Researcher: The target is a DUF3828 domain-containing protein from Alphaproteobacteria, possibly a single domain of it: MRIHALIITLAAAALAACSPPSTQKTEPPAEAGANRAIPDPAAVVSALYAPYIVADAQAPALADAAPWSAQMQADIAAMHTRTGDGDGPSLDFDPIIDAQDFQLSNILATTDAVVEGSHAVVRAQFNNIGEPQVVVYDLVWEDGRWKVDNIRTDEWDMRTIVTTPS

The starting minibinder is: QEEELSEAFEDEEELIEFFANLFEIFIYYMQKEREEGEEDGEIDDEEALEKFRELLHEKFPPDYEDAIEQFYEIMKEKVLSSQ

Modelled complex:
Amino acid sequence: MRIHALIITLAAAALAACSPPSTQKTEPPAEAGANRAIPDPAAVVSALYAPYIVADAQAPALADAAPWSAQMQADIAAMHTRTGDGDGPSLDFDPIIDAQDFQLSNILATTDAVVEGSHAVVRAQFNNIGEPQVVVYDLVWEDGRWKVDNIRTDEWDMRTIVTTPS
Amino acid sequence: QEEELSEAFEDEEELIEFFANLFEIFIYYMQKEREEGEEDGEIDDEEALEKFRELLHEKFPPDYEDAIEQFYEIMKEKVLSSQ
């Protein structure tokens, strides 16, 4: 059931629990999918935007919004524990779209860097309600998967927000 | 009637590339899940594409139907030719 829900919510299902990407697109290790090419880190980030453009689009719950790295998953959980989830966690907007409301257009994700096959930087560009946005993703290769370790812009950094006590 | 496809993407070609990126992740995840569950065999690419096509129609608005089918035909040719 959990797996089907994740698959049905394309970005979360494709990324979160049952379906990680593999890494090392530029240097295939021995494990690089005997049967599948390792997905480009940009594909991982592109998938995060599917929930915003499907029928009945809704922003996913934060914990389900991306295949978070173990560290970011722990940071999110600690934030919720500190604040008692009803009263304004320190992160109070959707970092994937840098907003609370959405109407997305012109979505494009581009891999800016892959370092040692274990860290990638991906830039997402889009318009939201007519305004251009750029959101940068730090991905790490973890447990045979690209995981989202951080999201940032020129103005904020998700890990900083999530780990700072309110 | 001009469509709603261009609201999220500049043109249909970019939308098809978006679907291809999603499919790359979808098929990779399906294979990894089978391996972790110790099920036999590799996932059949054409079967995975059929399942993904159904998922796209289920999740995306009807305005996307033509783009989904165009994506499907393109990918089906690639799957069959990569024998």

How does it sit?

Modeller: Every structure and change in binding here is computed, not measured. The binder's helix 2 lies along the target's Pro39 and the helix bearing Ala43, Ala47 and Ala50. Binder Phe9, Phe18 and Phe60 gather around target Ile53, while binder Glu36 and Asp45 form salt bridges with target Arg145 and Arg36, respectively.

Researcher: Binder Glu17, in helix 2, has no steady contact with the target. How would you characterise the impact of E17R on the bound state?

Modeller: It is predicted to be stabilised, so this becomes the running best. Arg17 makes no lasting contact either, but the binder resettles and its Leu55 reaches target Leu6. The benefit may be indirect, perhaps from easing repulsion within a very acidic binder.

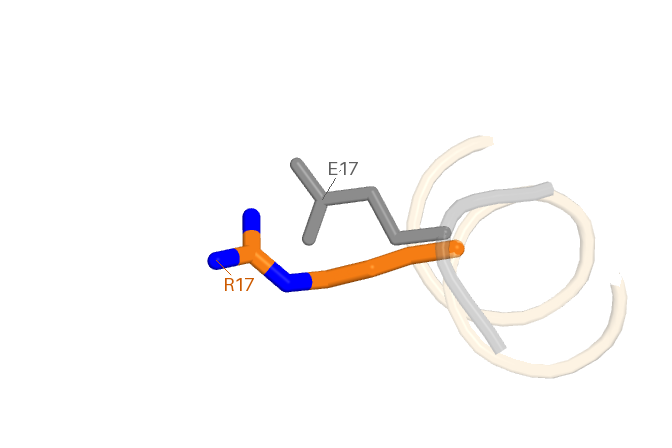
E17R has no target residue near enough to draw; close-ups show the old side chain in gray, the new in orange and target residues in blue. The close-ups each come from a single predicted structure, whose polar contacts are dashed; the description keeps to bonds found in a majority of the models.

Researcher: Consider D45E, at the helix 3 aspartate paired with target Arg36. Does it raise, lower or preserve binding?

Modeller: It roughly preserves predicted binding, and the running best stands. The longer glutamate loses the salt bridge, and binder Phe26 leaves target Leu10, so neither contact seems essential.

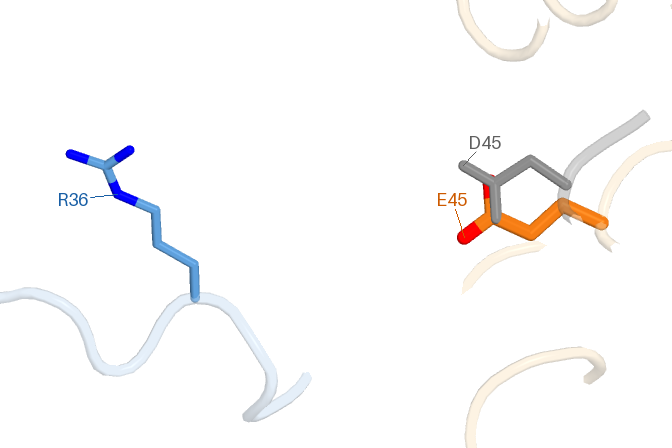
D45E with target Arg36.

Researcher: Binder Asn21, in helix 2, rests against target Ala43 and hydrogen-bonds to Ser46. Assess whether N21D damages binding.

Modeller: It does; predicted binding suffers badly, and no reliable pose emerges. Aspartate is similar in size, but adds a charge and cannot donate a hydrogen bond, which may ill suit this spot.

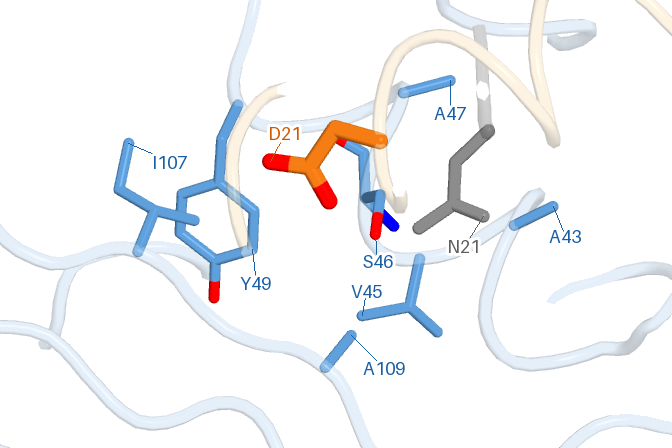
N21D overlaid on the earlier pose, near target Ala43, Ser46 and Ala47.

Researcher: Binder Lys32, in helix 2, touches target Gly144. Is binding impaired by K32R?

Modeller: Yes, severely, in the prediction. Arg32 still touches Gly144, but the binder adopts a different pose. With charge and contact both retained, the cause is unclear.

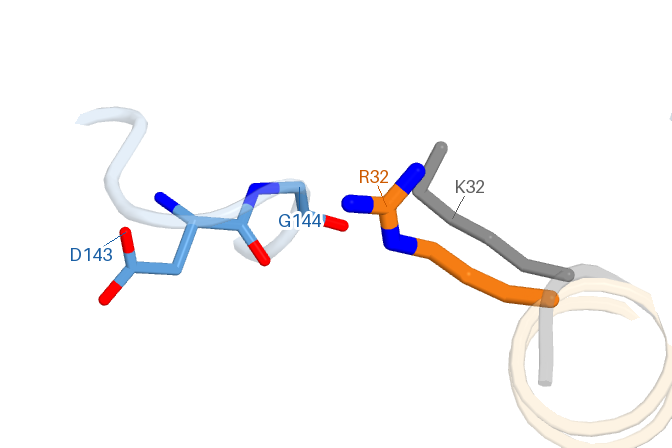
K32R in the new pose, with target Asp143 and Gly144.

Researcher: Back to binder Asn21, beside target Ala43 and Ser46. What does N21Y do to the bound state?

Modeller: The prediction is strong destabilisation, with no trustworthy placement. The ring may be too bulky against the target helix. Taken with aspartate, this suggests a need for a small, neutral, polar side chain.

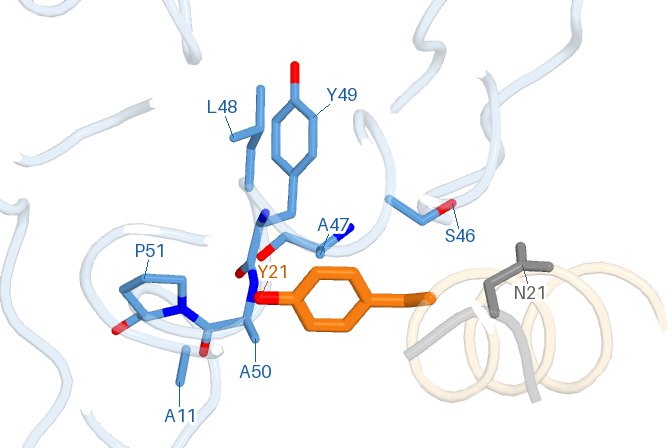
N21Y overlaid on the earlier pose, near target Ser46, Ala47 and Ala50.

Researcher: Consider I27D, where the binder's helix 2 isoleucine leans on target Arg36. Does binding rise, fall or hold?

Modeller: Predicted binding falls sharply, leaving the pose uncertain. A negative charge near arginine sounds attractive, but isoleucine probably offers a nonpolar surface to the arginine's long stem, which aspartate cannot.

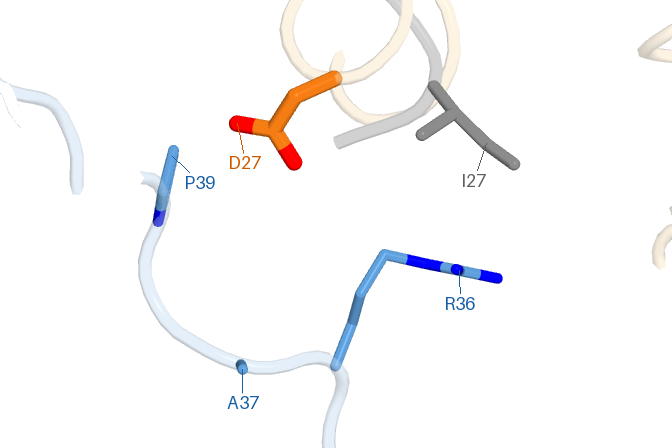
I27D overlaid on the earlier pose, with target Arg36, Ala37 and Pro39.

Researcher: Binder Glu54, in helix 3, makes no lasting target contact. Assess whether E54K damages binding.

Modeller: It does; predicted binding suffers greatly, with no dependable pose. The contacts don't explain this. It is a charge reversal like E17R, so making the binder less acidic is no general recipe.

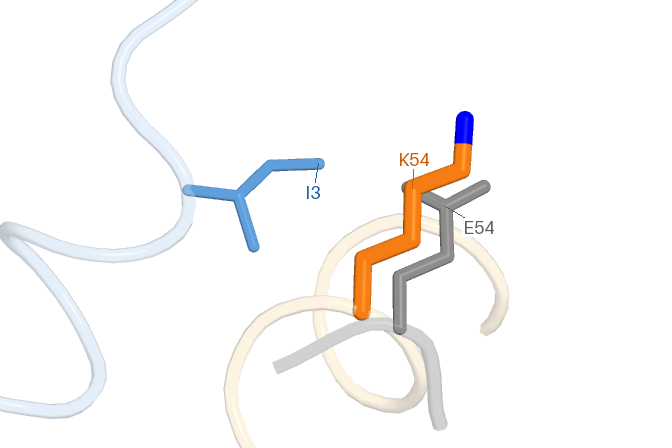
E54K overlaid on the earlier pose, with target Ile3.

Researcher: Binder Glu10, in the loop after helix 1, only grazes target Asn106. Is binding impaired by E10T?

Modeller: Yes, heavily, according to the prediction, which finds no convincing placement. Threonine branches near the backbone and might distort this loop, though that is conjecture.

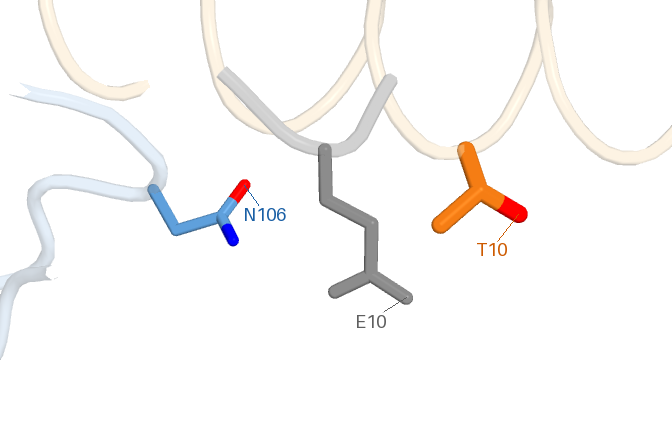
E10T overlaid on the earlier pose, with target Asn106.

Researcher: Binder Phe60, in the loop after helix 3, sits against target Ile53 and Val54. How would you characterise the impact of F60H?

Modeller: The modelled bound state is greatly destabilised, and no pose is well supported. Histidine's smaller, more polar ring is probably a poor partner for those two hydrophobic side chains.

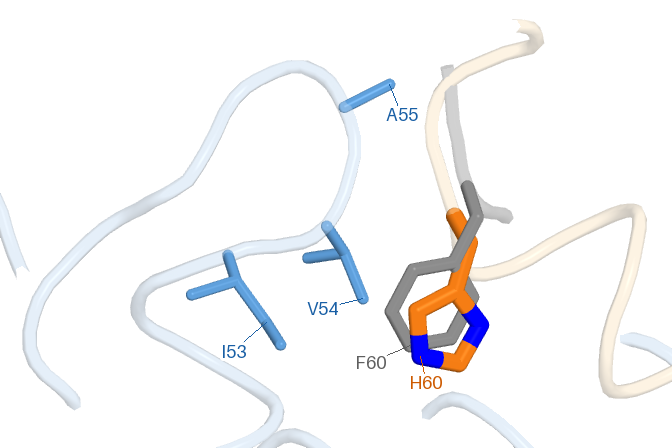
F60H overlaid on the earlier pose, with target Ile53, Val54 and Ala55.

Researcher: Consider L56F, at a helix 3 leucine with no steady hold on the target. Does it raise, lower or preserve binding?

Modeller: It lowers predicted binding a great deal. Phe56 gains no stable contact, and the binder moves. The larger ring may disturb the binder's own packing.

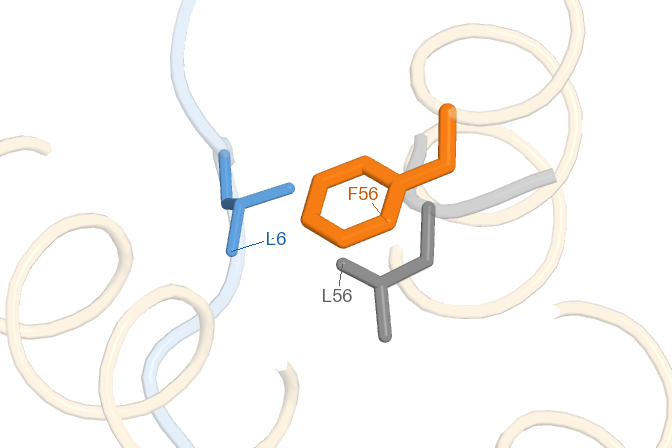
L56F with target Leu6.

Researcher: Return to binder Ile27, against target Arg36. Assess whether I27V damages binding.

Modeller: It does; predicted binding suffers, though less than with aspartate. Val27 still meets Arg36, but the binder slips, separating its Leu22 from target Ala50 and its Leu55 from target Leu6. Both nonpolar character and reach seem to count here.

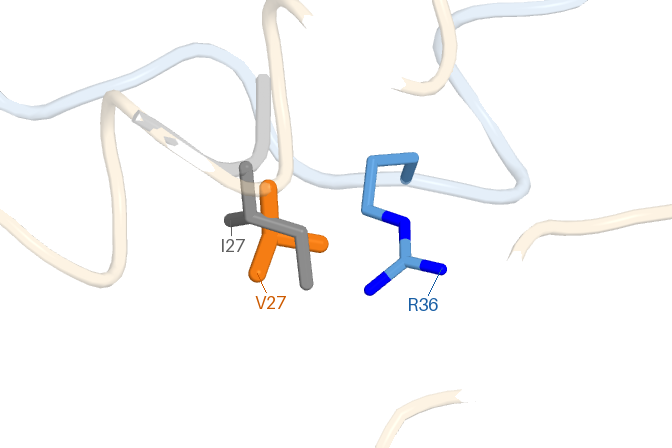
I27V with target Arg36.

Researcher: Binder Glu36, in helix 2, forms a salt bridge with target Arg145. Is binding impaired by E36Y?

Modeller: Yes, it is predicted to be impaired. Tyr36 merely brushes target Gln24 and Lys25, and the same two leucine contacts disappear. Giving up the charge pair is the likely cost.

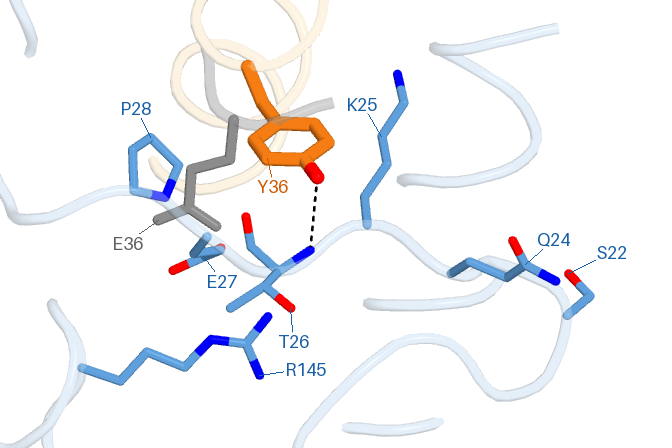
E36Y with target residues including Gln24, Lys25 and Arg145.

Researcher: Binder Tyr29, in helix 2, lies against target Arg145. How does Y29D affect the bound state?

Modeller: It is predicted to be stabilised, and Y29D joins E17R in the running best. Asp29 forms a salt bridge with Arg145, which plausibly suits the arginine better than the ring does. Both leucine contacts go here too, as does binder Phe26's with target Leu10, so their loss alone probably doesn't explain the I27V and E36Y results.

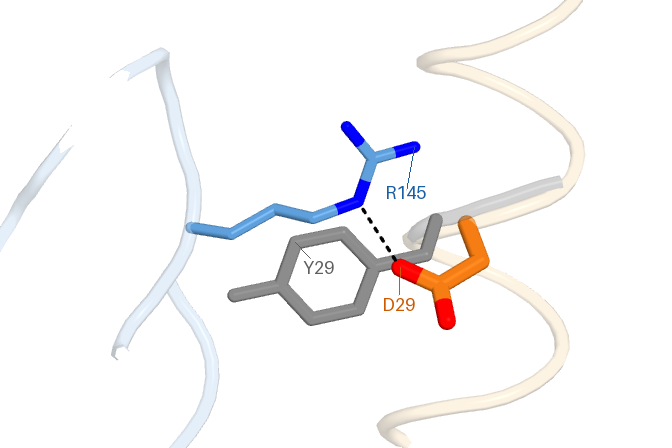
Y29D in the new pose, with target Arg145.

Researcher: Consider Y28I. This helix 2 tyrosine touches target Arg36, Pro39 and Gly144, and hydrogen-bonds to the Gly144 backbone. Does binding rise, fall or hold?

Modeller: Predicted binding falls. Of those partners, Ile28 keeps only Pro39, presumably because it lacks the ring's reach and hydroxyl. Binder Ala8 gains a backbone hydrogen bond to target Ile107, and binder Leu22 regains target Ala50, but these apparently don't compensate.

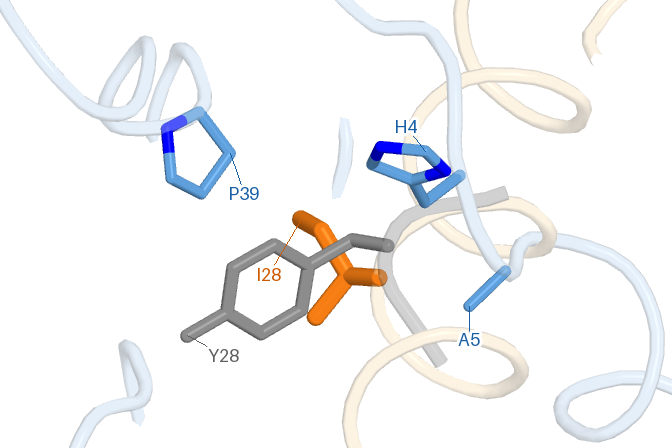
Y28I in the new pose, with target His4, Ala5 and Pro39.

Researcher: Binder Asp66, in helix 4, has no persistent target contact. Assess whether D66M damages binding.

Modeller: It doesn't; predicted binding is about level, and the mutation isn't kept. Binder Ala8 comes to touch target Ile53, but Met66 finds no partner, which may be why the swap matters little.

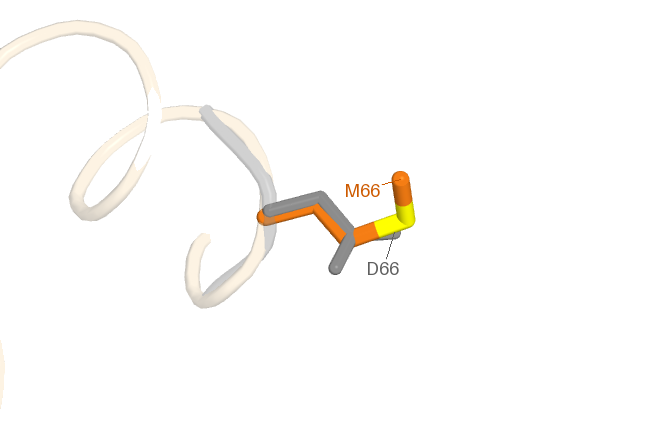
D66M in the new pose, with no target residue near enough to draw.

Researcher: Binder Ile25, in helix 2, contacts target Pro39, Ala43 and Val44. Is binding impaired by I25V?

Modeller: Not at all; it is predicted to be enhanced, and the mutation is kept. Val25 retains Ala43 and Val44 but lets go of Pro39. Having one carbon fewer may let the helix seat more comfortably.

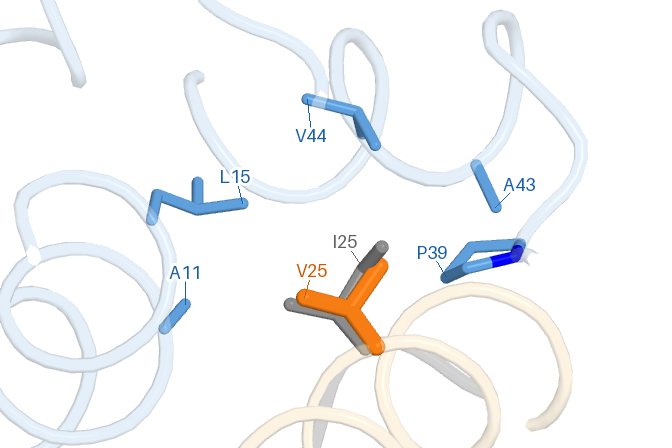
I25V in the new pose, with target residues including Pro39, Ala43 and Val44.

Researcher: Which design is best overall?

Modeller: The one carrying E17R, Y29D and I25V, with a confidently modelled interface and far better predicted binding than the start: QEEELSEAFEDEEELIRFFANLFEVFIYDMQKEREEGEEDGEIDDEEALEKFRELLHEKFPPDYEDAIEQFYEIMKEKVLSSQ

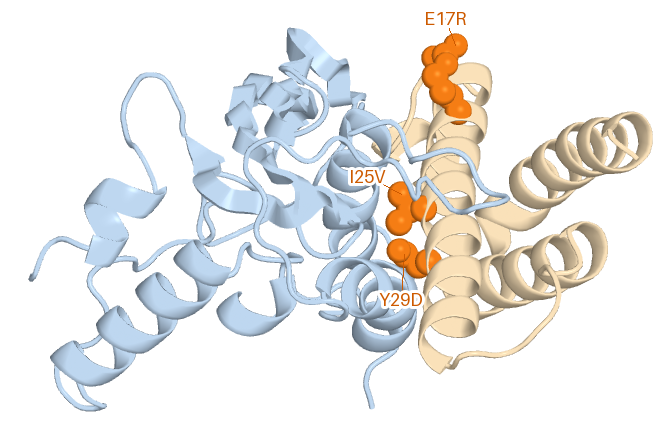
The final complex, with the target pale blue, the binder pale orange and the changed side chains as orange spheres.

Researcher: What does this target want from a binder?

Modeller: The predictions favor an interface carried by helix 2, with a neutral amide at binder position 21 for target Ser46, a compact valine at 25 against Ala43 and Val44, isoleucine at 27 against Arg36, and tyrosine at 28 reaching the Gly144 backbone. They favor acids at 29 and 36 for target Arg145, and phenylalanine at 60 against Ile53 and Val54. Binder Phe9 and Phe18 also cover Ile53, though their importance is untested, and arginine at 17 seems to help indirectly.

They disfavor negative charge or bulk at binder position 21, shorter side chains at 27 and 28, and a polar ring at 60. They also favor leaving binder Glu10, Lys32, Glu54 and Leu56 alone: even a conservative swap, or one with little direct contact, can carry a large predicted cost.